Reading a two-helix minibinder against an AMP-binding protein

The target is an AMP-binding protein from Ligilactobacillus acidipiscis, and the stretch used here may be only one domain of it. Every structure and every outcome below comes from computer prediction; none has been tested at the bench.

The target's sequence is: MQIYSDNIAHYLIQQKLPIGSPVIVYGGQTFSMLACFLGVVKAGHPYIPVDDQSSPQRLVDISQRSGAEFCLALANLPVDLEDINLVKDEKIKKIFATAHQNADKRIFTQETDIFYPNYFIH

The binder is a small protein of two helices joined by a loop, and its starting sequence is: MSKSRKEERRRILREMLKIQKKEMKRVEKVIREIEEAVRKGGKKELTPEEARRLMRALRELFEATKPFIEMLA

A model of the two together, with the target as the first chain:
Amino acid sequence: MQIYSDNIAHYLIQQKLPIGSPVIVYGGQTFSMLACFLGVVKAGHPYIPVDDQSSPQRLVDISQRSGAEFCLALANLPVDLEDINLVKDEKIKKIFATAHQNADKRIFTQETDIFYPNYFIH
Amino acid sequence: MSKSRKEERRRILREMLKIQKKEMKRVEKVIREIEEAVRKGGKKELTPEEARRLMRALRELFEATKPFIEMLA
């Protein structure tokens, strides 16, 4: 779990988002959602969870009012969002898969150092 | 959007992140405890109780942000 969230955080930092900008995380109540929430916070950004049972109008409203420029979509969006960088489930799964290969050798070492690299030091 | 509304949005998001950081530390402790139990037990799958603890942690992260989302929407 923590390794998956670290890979999400690393990916988001590479995107060079505006400081403190929110990231929408769209999906159901899954472990993948948990990893995304933790990854967004580790990258220094607030997450905005949107349940996949939410109406399309609520998703659009949240997107516009929050000013979010980035969305991690673990499920198909019910409506297209304008002016947003969308990361679909397929890409998110690839980001997680990279963490799996690295994690197999590191799970039983120094967990705190692995999960809190320099990008969380403020 | 007006400058006043942009400033209020920025304030809400900053407070939301502050709460999310506190909740993250608590959730990571729960995850670390579960991962240790899995490692010591030599198993590769979560027990139903461990799965429920992780799902509760997810729900807590969701609930912690809910008041701030309503302020935005």

Both helices lie against the target. In helix 1, the binder's L13, M16, L17 and Q20 run along the target's P22, G44, H45, P46 and Y47, while M24 meets L38, V41 and K42. Near the end of that helix, E28 forms a salt bridge with K42, and I31 and E35 reach M1. In helix 2, L54, M55, L58, L61 and F62 cover a greasy patch centered on the target's F31, L34 and F37. Further along, I69 touches I48 and I62, E70 pairs with R58, and the binder's tail ends beside R65.

What happens with R9E and R39M? R9 sits early in helix 1 against the target's S66, and R39, near the far end of the same helix, has no steady contact with the target.

This variant is a poorer predicted binder, so the starting design remains the best design so far. E9 does form a salt bridge with the target's R65, and M39 still touches nothing. The contacts don't explain the loss; an added salt bridge is evidently no guarantee.

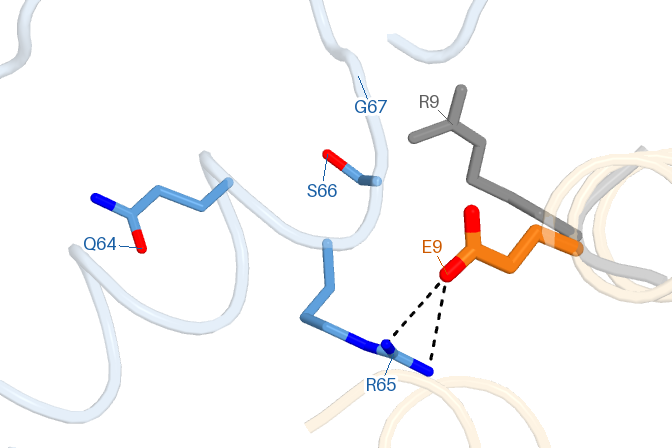
R9E in close-up, with the old side chain gray, the new one orange, and the target's Q64, R65, S66 and G67 blue. Throughout, dashed lines are the polar contacts of just the one model drawn; the discussion ignores those that don't recur across predictions.

Now take three substitutions together: Q20D, E28Q and L58F. Q20 touches the target's P46 and Y47 and hydrogen-bonds to the backbone of Y47, E28 holds K42, and L58, mid-helix 2, nestles among Q29, T30, M33, L34 and F37. Does the trio help?

Computed binding goes down. D20 keeps its hydrogen bond but loses P46, Q28 swaps the salt bridge for contact with L38, and F58 no longer reaches M33 or F37. The stiff, bulky ring may fit this pocket less well than leucine, though the three changes can't be separated.

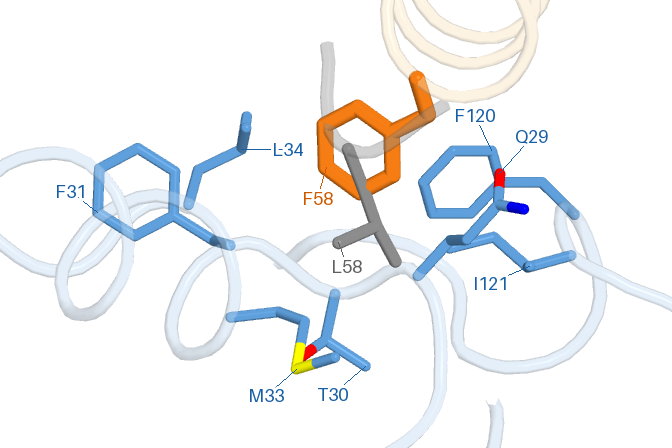
L58F in close-up, beside the target's Q29, T30, F31, M33, L34, F120 and I121.

Would a small polar residue serve at position 9? The next variant carries R9S, removing the arginine beside S66, and R59H in helix 2, where R59 only grazes the target's Q29.

The pair is predicted to destabilize the complex. S9 makes only slight contact with R65, and H59 has no steady contact. Serine is probably too short to replace arginine's reach, but L58 also loses M33 and M24 loses K42, so the cause isn't isolated.

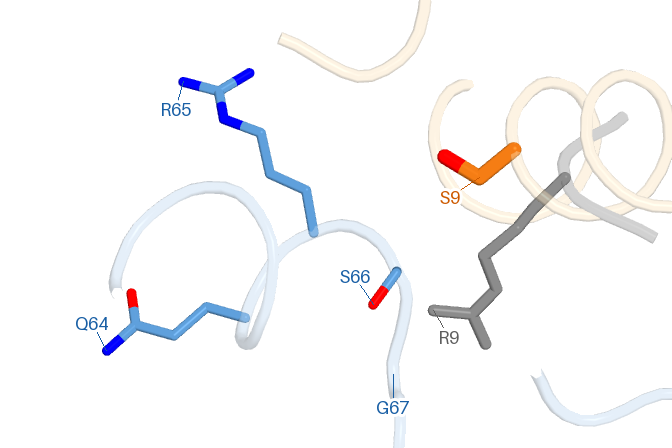
R9S in close-up, beside the target's Q64, R65, S66 and G67.

What of two gentle substitutions late in helix 1, R32K and E35Q? R32 has no steady contact, while E35 hydrogen-bonds to the backbone of the target's M1.

The change is predicted to be tolerated, with computed binding about level, and the best design so far stays as it is. K32 remains free and Q35 merely brushes M1. Losing that hydrogen bond seems to cost little here, perhaps because both substitutions keep much of the original size and polarity.

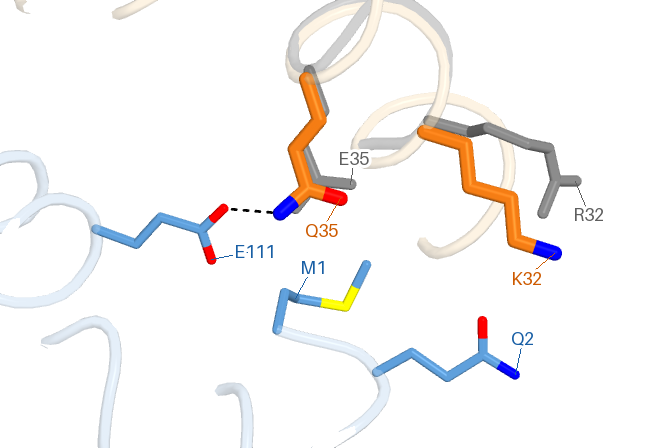
R32K and E35Q in close-up, with the old binder laid onto the new pose, beside the target's M1, Q2 and E111.

The starting design has two salt bridges at its edges: E28 with the target's K42, and E70, near the end of helix 2, with R58. What if E28S and E70K remove both at once?

Computed binding hardly moves. Neither S28 nor K70 has a steady contact, and K70 even puts a positive charge in the neighborhood of R58. A likely reading is that these surface salt bridges add little, since charges at a surface are also well served by water.

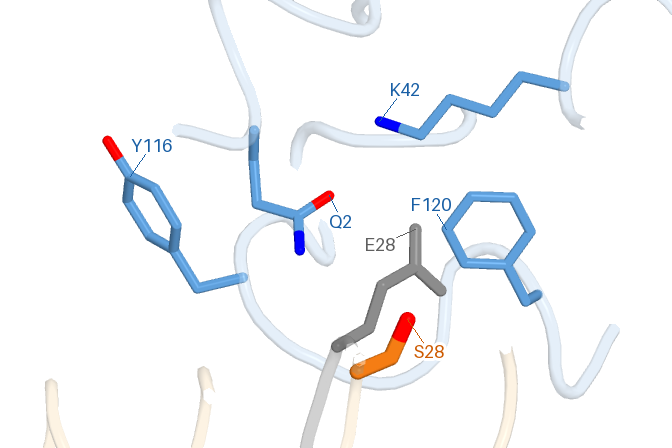
E28S in close-up, beside the target's Q2, K42, Y116 and F120.

Suppose position 28 becomes greasy instead, with E28V, while R59T trims the arginine that grazes Q29. Is K42's lost partner missed?

Not noticeably: the variant is predicted to be on a par with the best design so far, which is kept. V28 just brushes the target's L38, and T59 lightly meets Y119. Elsewhere, I31 gains F108 and F62 gains F120, while M24 loses V41 and K42 and M55 loses Q29. These gains and losses may simply cancel.

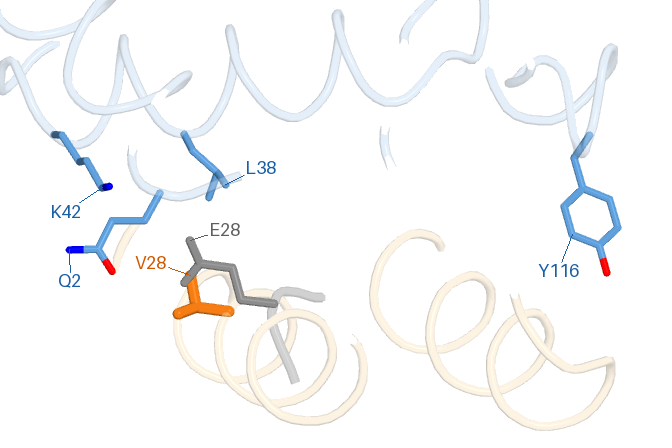
E28V in close-up, beside the target's Q2, L38, K42 and Y116.

Leucine is larger than valine. Does E28L do more, when combined with E70D, which keeps the negative charge facing R58 but on a shorter side chain?

Again there is little to choose between them in computed binding, and nothing is carried forward. L28 makes only light contact with L38, D70 only light contact with R58, and L58 loses M33. With so little new contact at either position, a level result is unsurprising.

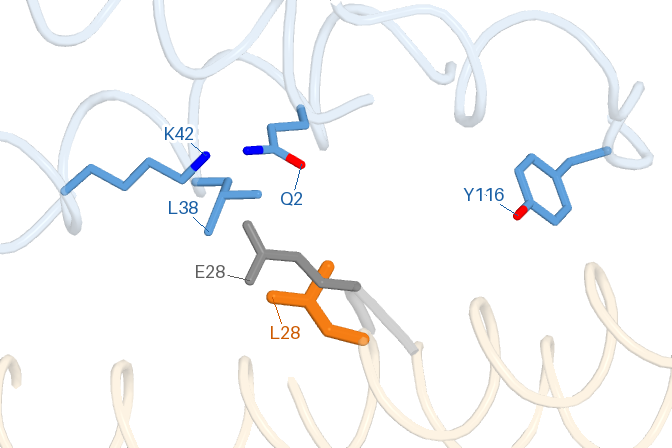
E28L in close-up, beside the target's Q2, L38, K42 and Y116.

Position 61 lies in the middle of helix 2, where L61 touches the target's F37 and its backbone hydrogen-bonds to Y47. Could a large aromatic residue do better? This variant pairs L61Y with E70D.

It is a poorer predicted binder, despite looking richer. Y61 touches L34, F37, L38 and Y47 and keeps the backbone hydrogen bond, and D70 keeps its salt bridge with R58. Yet M55 loses Q29, and L58 loses T30 and M33. Tyrosine's bulk may crowd these neighbors.

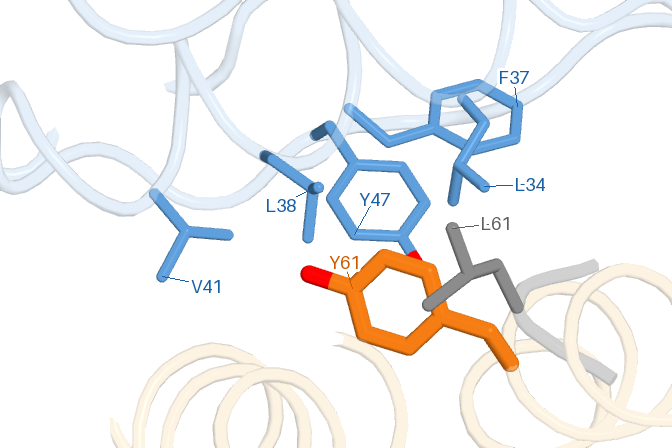
L61Y in close-up, beside the target's L34, F37, L38, V41 and Y47.

L13, in helix 1, sits on two target prolines, P22 and P46; T65, in helix 2, sits on a third, P49. How does the binder respond to L13Q and T65V?

The combination is predicted to be damaging. Q13 gains a hydrogen bond to the backbone of S66 but gives up P46, while V65 stays on P49. Trading a greasy side chain for a polar one between prolines may cost more than the hydrogen bond returns, though T65V could share the blame.

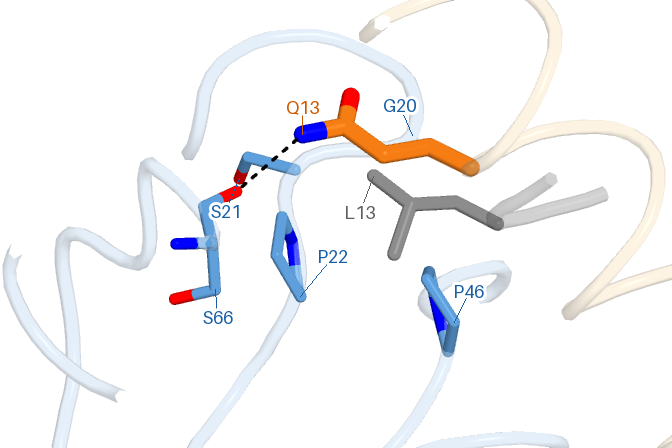
L13Q in close-up, beside the target's G20, S21, P22, P46 and S66.

Then what about a charge at the same spot, L13E, with L72V near the end of helix 2, where L72 touches S66?

Computed binding is about unchanged, so the best design so far stands. E13 keeps P22 and loses P46, and V72 moves to R65. The binder's E35 also picks up I114 and a hydrogen bond to Y116, which may offset the loss. Contact with P46 from position 13 is therefore not strictly required in the predictions.

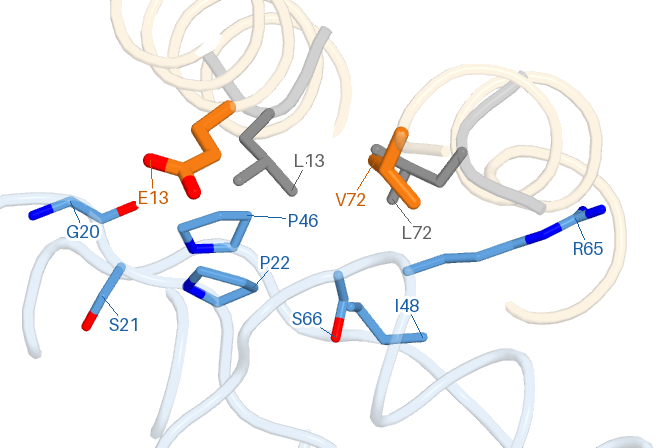
L13E and L72V in close-up, beside the target's G20, S21, P22, P46, I48, R65 and S66.

Does a shorter side chain at 13 fare any differently? Here L13T comes with R32L, which puts a greasy residue where R32 has no steady contact.

Computed binding falls. T13 reaches P22 but not P46, and L32 only skims the target's Q2. M55 and L58 both lose Q29, while M24 trades K42 for F37 and Y47. Threonine's smaller greasy surface is a plausible factor, but R32L came with it.

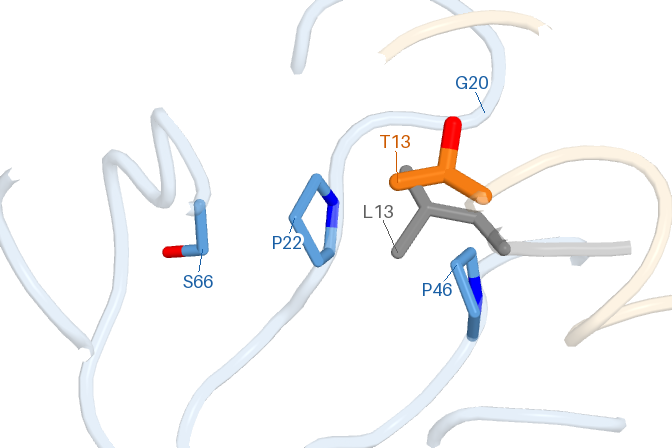
L13T in close-up, beside the target's G20, P22, P46 and S66.

Next, two side chains are cut down: R9G removes the one beside S66, and L61S shrinks the one against F37. Can the rest of the interface make up for them?

It can't, by this prediction: the complex is destabilized. G9 touches nothing, S61 only grazes Y47, and L13 and M55 lose P46 and Q29. V27 gains L34 in return. Small residues simply have less surface to offer, and either substitution could be responsible.

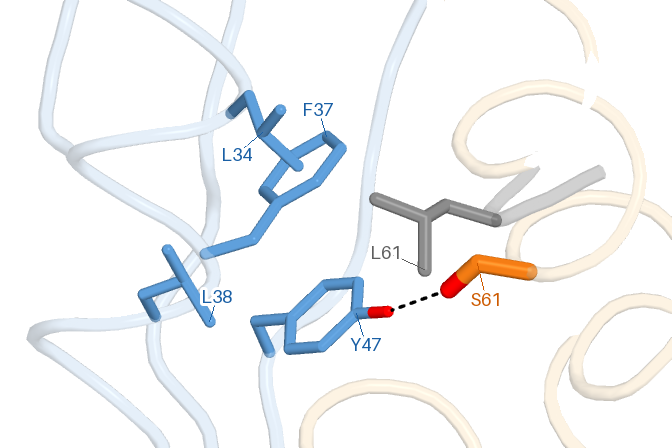
L61S in close-up, beside the target's L34, F37, L38 and Y47.

Consider three substitutions facing the same region of the target: Q20L, M24I and L61N. They touch Q20's hydrogen bond to the Y47 backbone, M24's contacts with L38, V41 and K42, and L61's place on F37.

Computed binding drops sharply. L20 covers V41, P46 and Y47 but can't make the side-chain hydrogen bond, I24 loses K42, and N61 hydrogen-bonds to Y47 while still touching F37. The polarity looks misplaced, removed at 20 and added at 61, though no single substitution can be blamed.

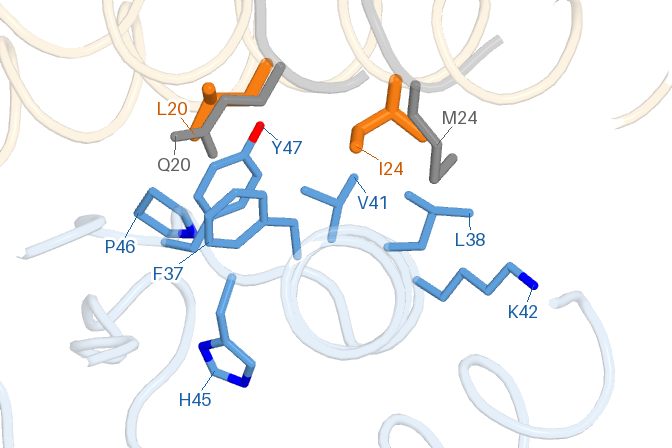
Q20L and M24I in close-up, beside the target's F37, L38, V41, K42, H45, P46 and Y47.

What can the very end of the chain offer? A73, the last residue, makes a backbone hydrogen bond to the target's R65. This variant has A73L, along with L46P in the loop between the helices, where L46 only skims F31.

The pair is predicted to be advantageous, and both substitutions are carried forward. L73 keeps the backbone hydrogen bond and adds contact with D61 and I62, while P46 of the binder touches nothing steadily. The larger greasy side chain probably helps, but the whole pose shifts and L46P may contribute.

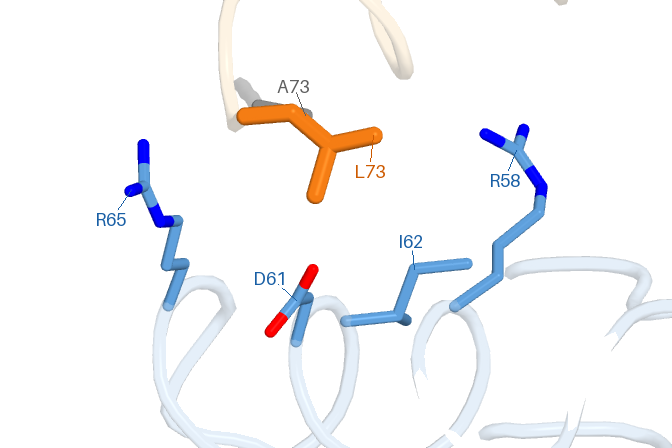
A73L in close-up, beside the target's R58, D61, I62 and R65.

In this new best design so far, E28 touches L38 and still holds K42. Does E28M improve on that, with A51S in helix 2 at a position without steady target contact?

It does: this is a better predicted binder, and both substitutions are kept. M28 spans M1 and L38, M24 gains L34, and L17 gains V41, although I31 lets go of M1. Methionine's long, nonpolar side chain may suit this spot better than the shorter valine or leucine; S51 touches nothing.

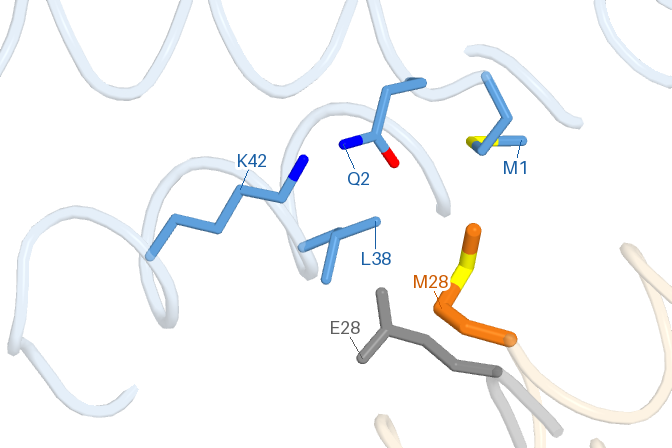
E28M in close-up, beside the target's M1, Q2, L38 and K42.

M24 now touches the target's L34, F37, L38 and Y47, and Q20 keeps its hydrogen bond to the Y47 backbone. What do M24F and Q20E do together?

Computed binding goes down, so neither is kept. E20 retains every contact Q20 had, but F24 meets L38, V41 and K42 instead, and the pose shifts. M16 loses P46 and M28 loses M1. The rigid ring may fit less easily than flexible methionine, although the added charge at 20 can't be cleared.

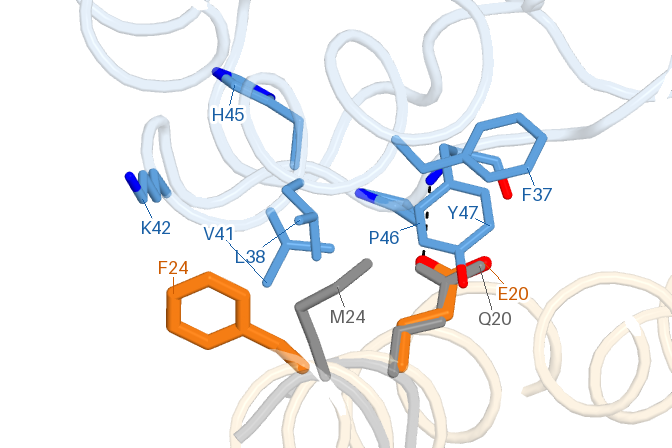
M24F and Q20E in close-up, beside the target's F37, L38, V41, K42, H45, P46 and Y47.

Would it help to redistribute the greasy bulk between the helices? M24L makes one side chain shorter, and L61M makes another longer, starting from an L61 that now only brushes Y47.

The swap is predicted to stabilize the complex, and both substitutions are carried forward. L24 covers F37, L38 and V41, while M61 reaches L34 and F37. A longer, flexible side chain at 61 seems to fill space that leucine leaves, but the two changes were not tried apart.

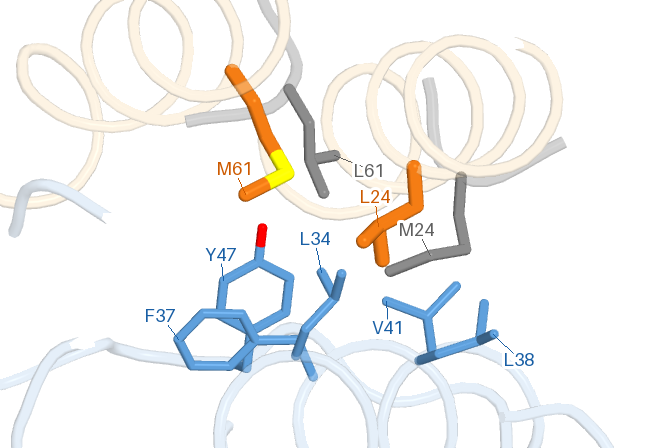
M24L and L61M in close-up, beside the target's L34, F37, L38, V41 and Y47.

Three more substitutions come together: K43R in the loop, with no steady contact; F62I in helix 2, where F62 touches F37, P49 and I121; and T65A, where T65 barely meets Y47. Is less bulk in helix 2 a benefit?

Computed binding goes up, and all three are kept. I62 touches Q29, F37 and P49, A65 settles on P49, and R43 stays free. The pose shifts, with E23 gaining a hydrogen bond to Y47 and M16 gaining I48. Smaller nonpolar residues may allow a closer fit here, but no one change earns the credit.

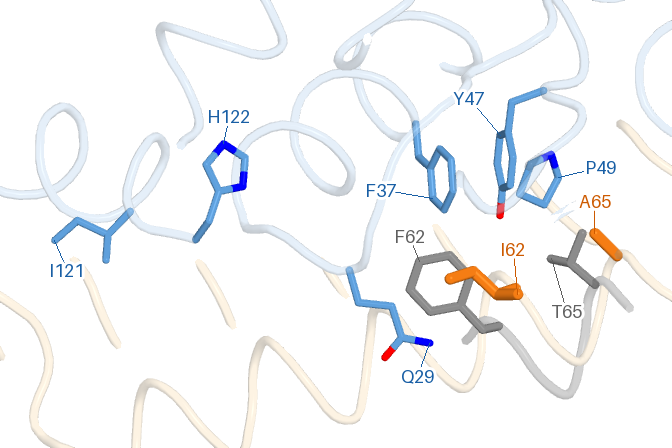
F62I and T65A in close-up, beside the target's Q29, F37, Y47, P49, I121 and H122.

Do the outlying positions matter now? I19A alters a helix 1 residue with no steady target contact, and R59H replaces an arginine that now lies on Q29.

The outcome is a near tie in computed binding, so the best design so far is unchanged. A19 still touches nothing, and H59 only grazes Q29. One modest polar contact at the rim seems to carry little weight.

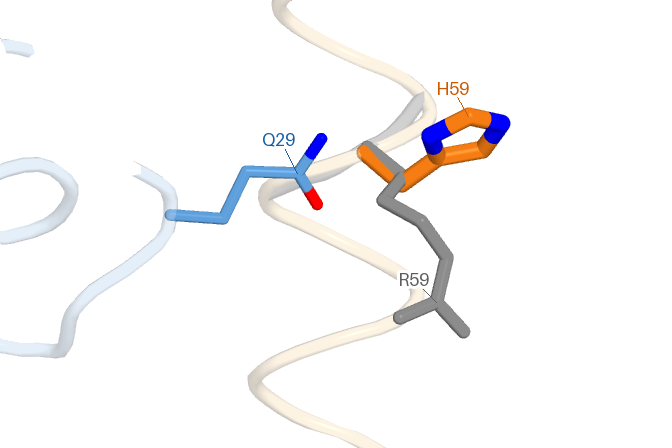
R59H in close-up, beside the target's Q29.

That leaves the variant with K43R, F62I and T65A as the overall best, on top of L46P, A73L, E28M, A51S, M24L and L61M. It is a far better predicted binder than the starting design, and its sequence is: MSKSRKEERRRILREMLKIQKKELKRVMKVIREIEEAVRKGGRKEPTPEESRRLMRALREMIEAAKPFIEMLL

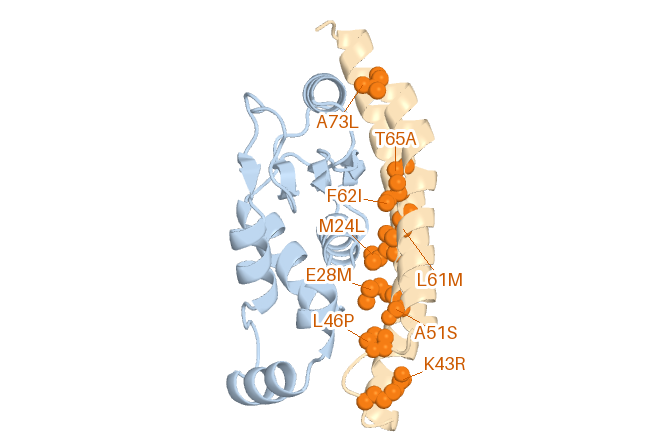
The whole final complex, with the target pale blue, the binder pale orange, and the side chains that differ from the start as orange spheres.

What, then, does this target want from a binder? The predictions favor a greasy core over the target's F31, L34, F37 and L38, supplied by the binder's L24, L54, L58, M61 and I62. Position 61 is the most telling: methionine came with a gain, while tyrosine, serine and asparagine all came with losses. Leucine looks suitable at 24 and 58, where the aromatic substitutions tried came with losses.

Along the target's P46 and Y47, they favor keeping Q20, whose side chain hydrogen-bonds to the Y47 backbone; aspartate, leucine and glutamate there all accompanied poorer results, always with other changes. L13 suits the prolines P22 and P46, although glutamate was tolerated. R9 also seems worth keeping: in the final model it touches S66 and hydrogen-bonds to the backbone of R65, and each replacement came with a loss.

At the edges, a long nonpolar side chain looks useful at 28, near M1, Q2, L38 and K42, and a leucine at 73 can reach D61 and I62. The salt bridges from 28 and 70 appear dispensable, and position 59 is forgiving.

The things to avoid are polar or very small residues against F37, bulky rings forced into the core, and the assumption that more contacts or an extra salt bridge must mean stronger predicted binding. Because most substitutions were tried in company, these are leanings to test one at a time, first in prediction and then in the laboratory.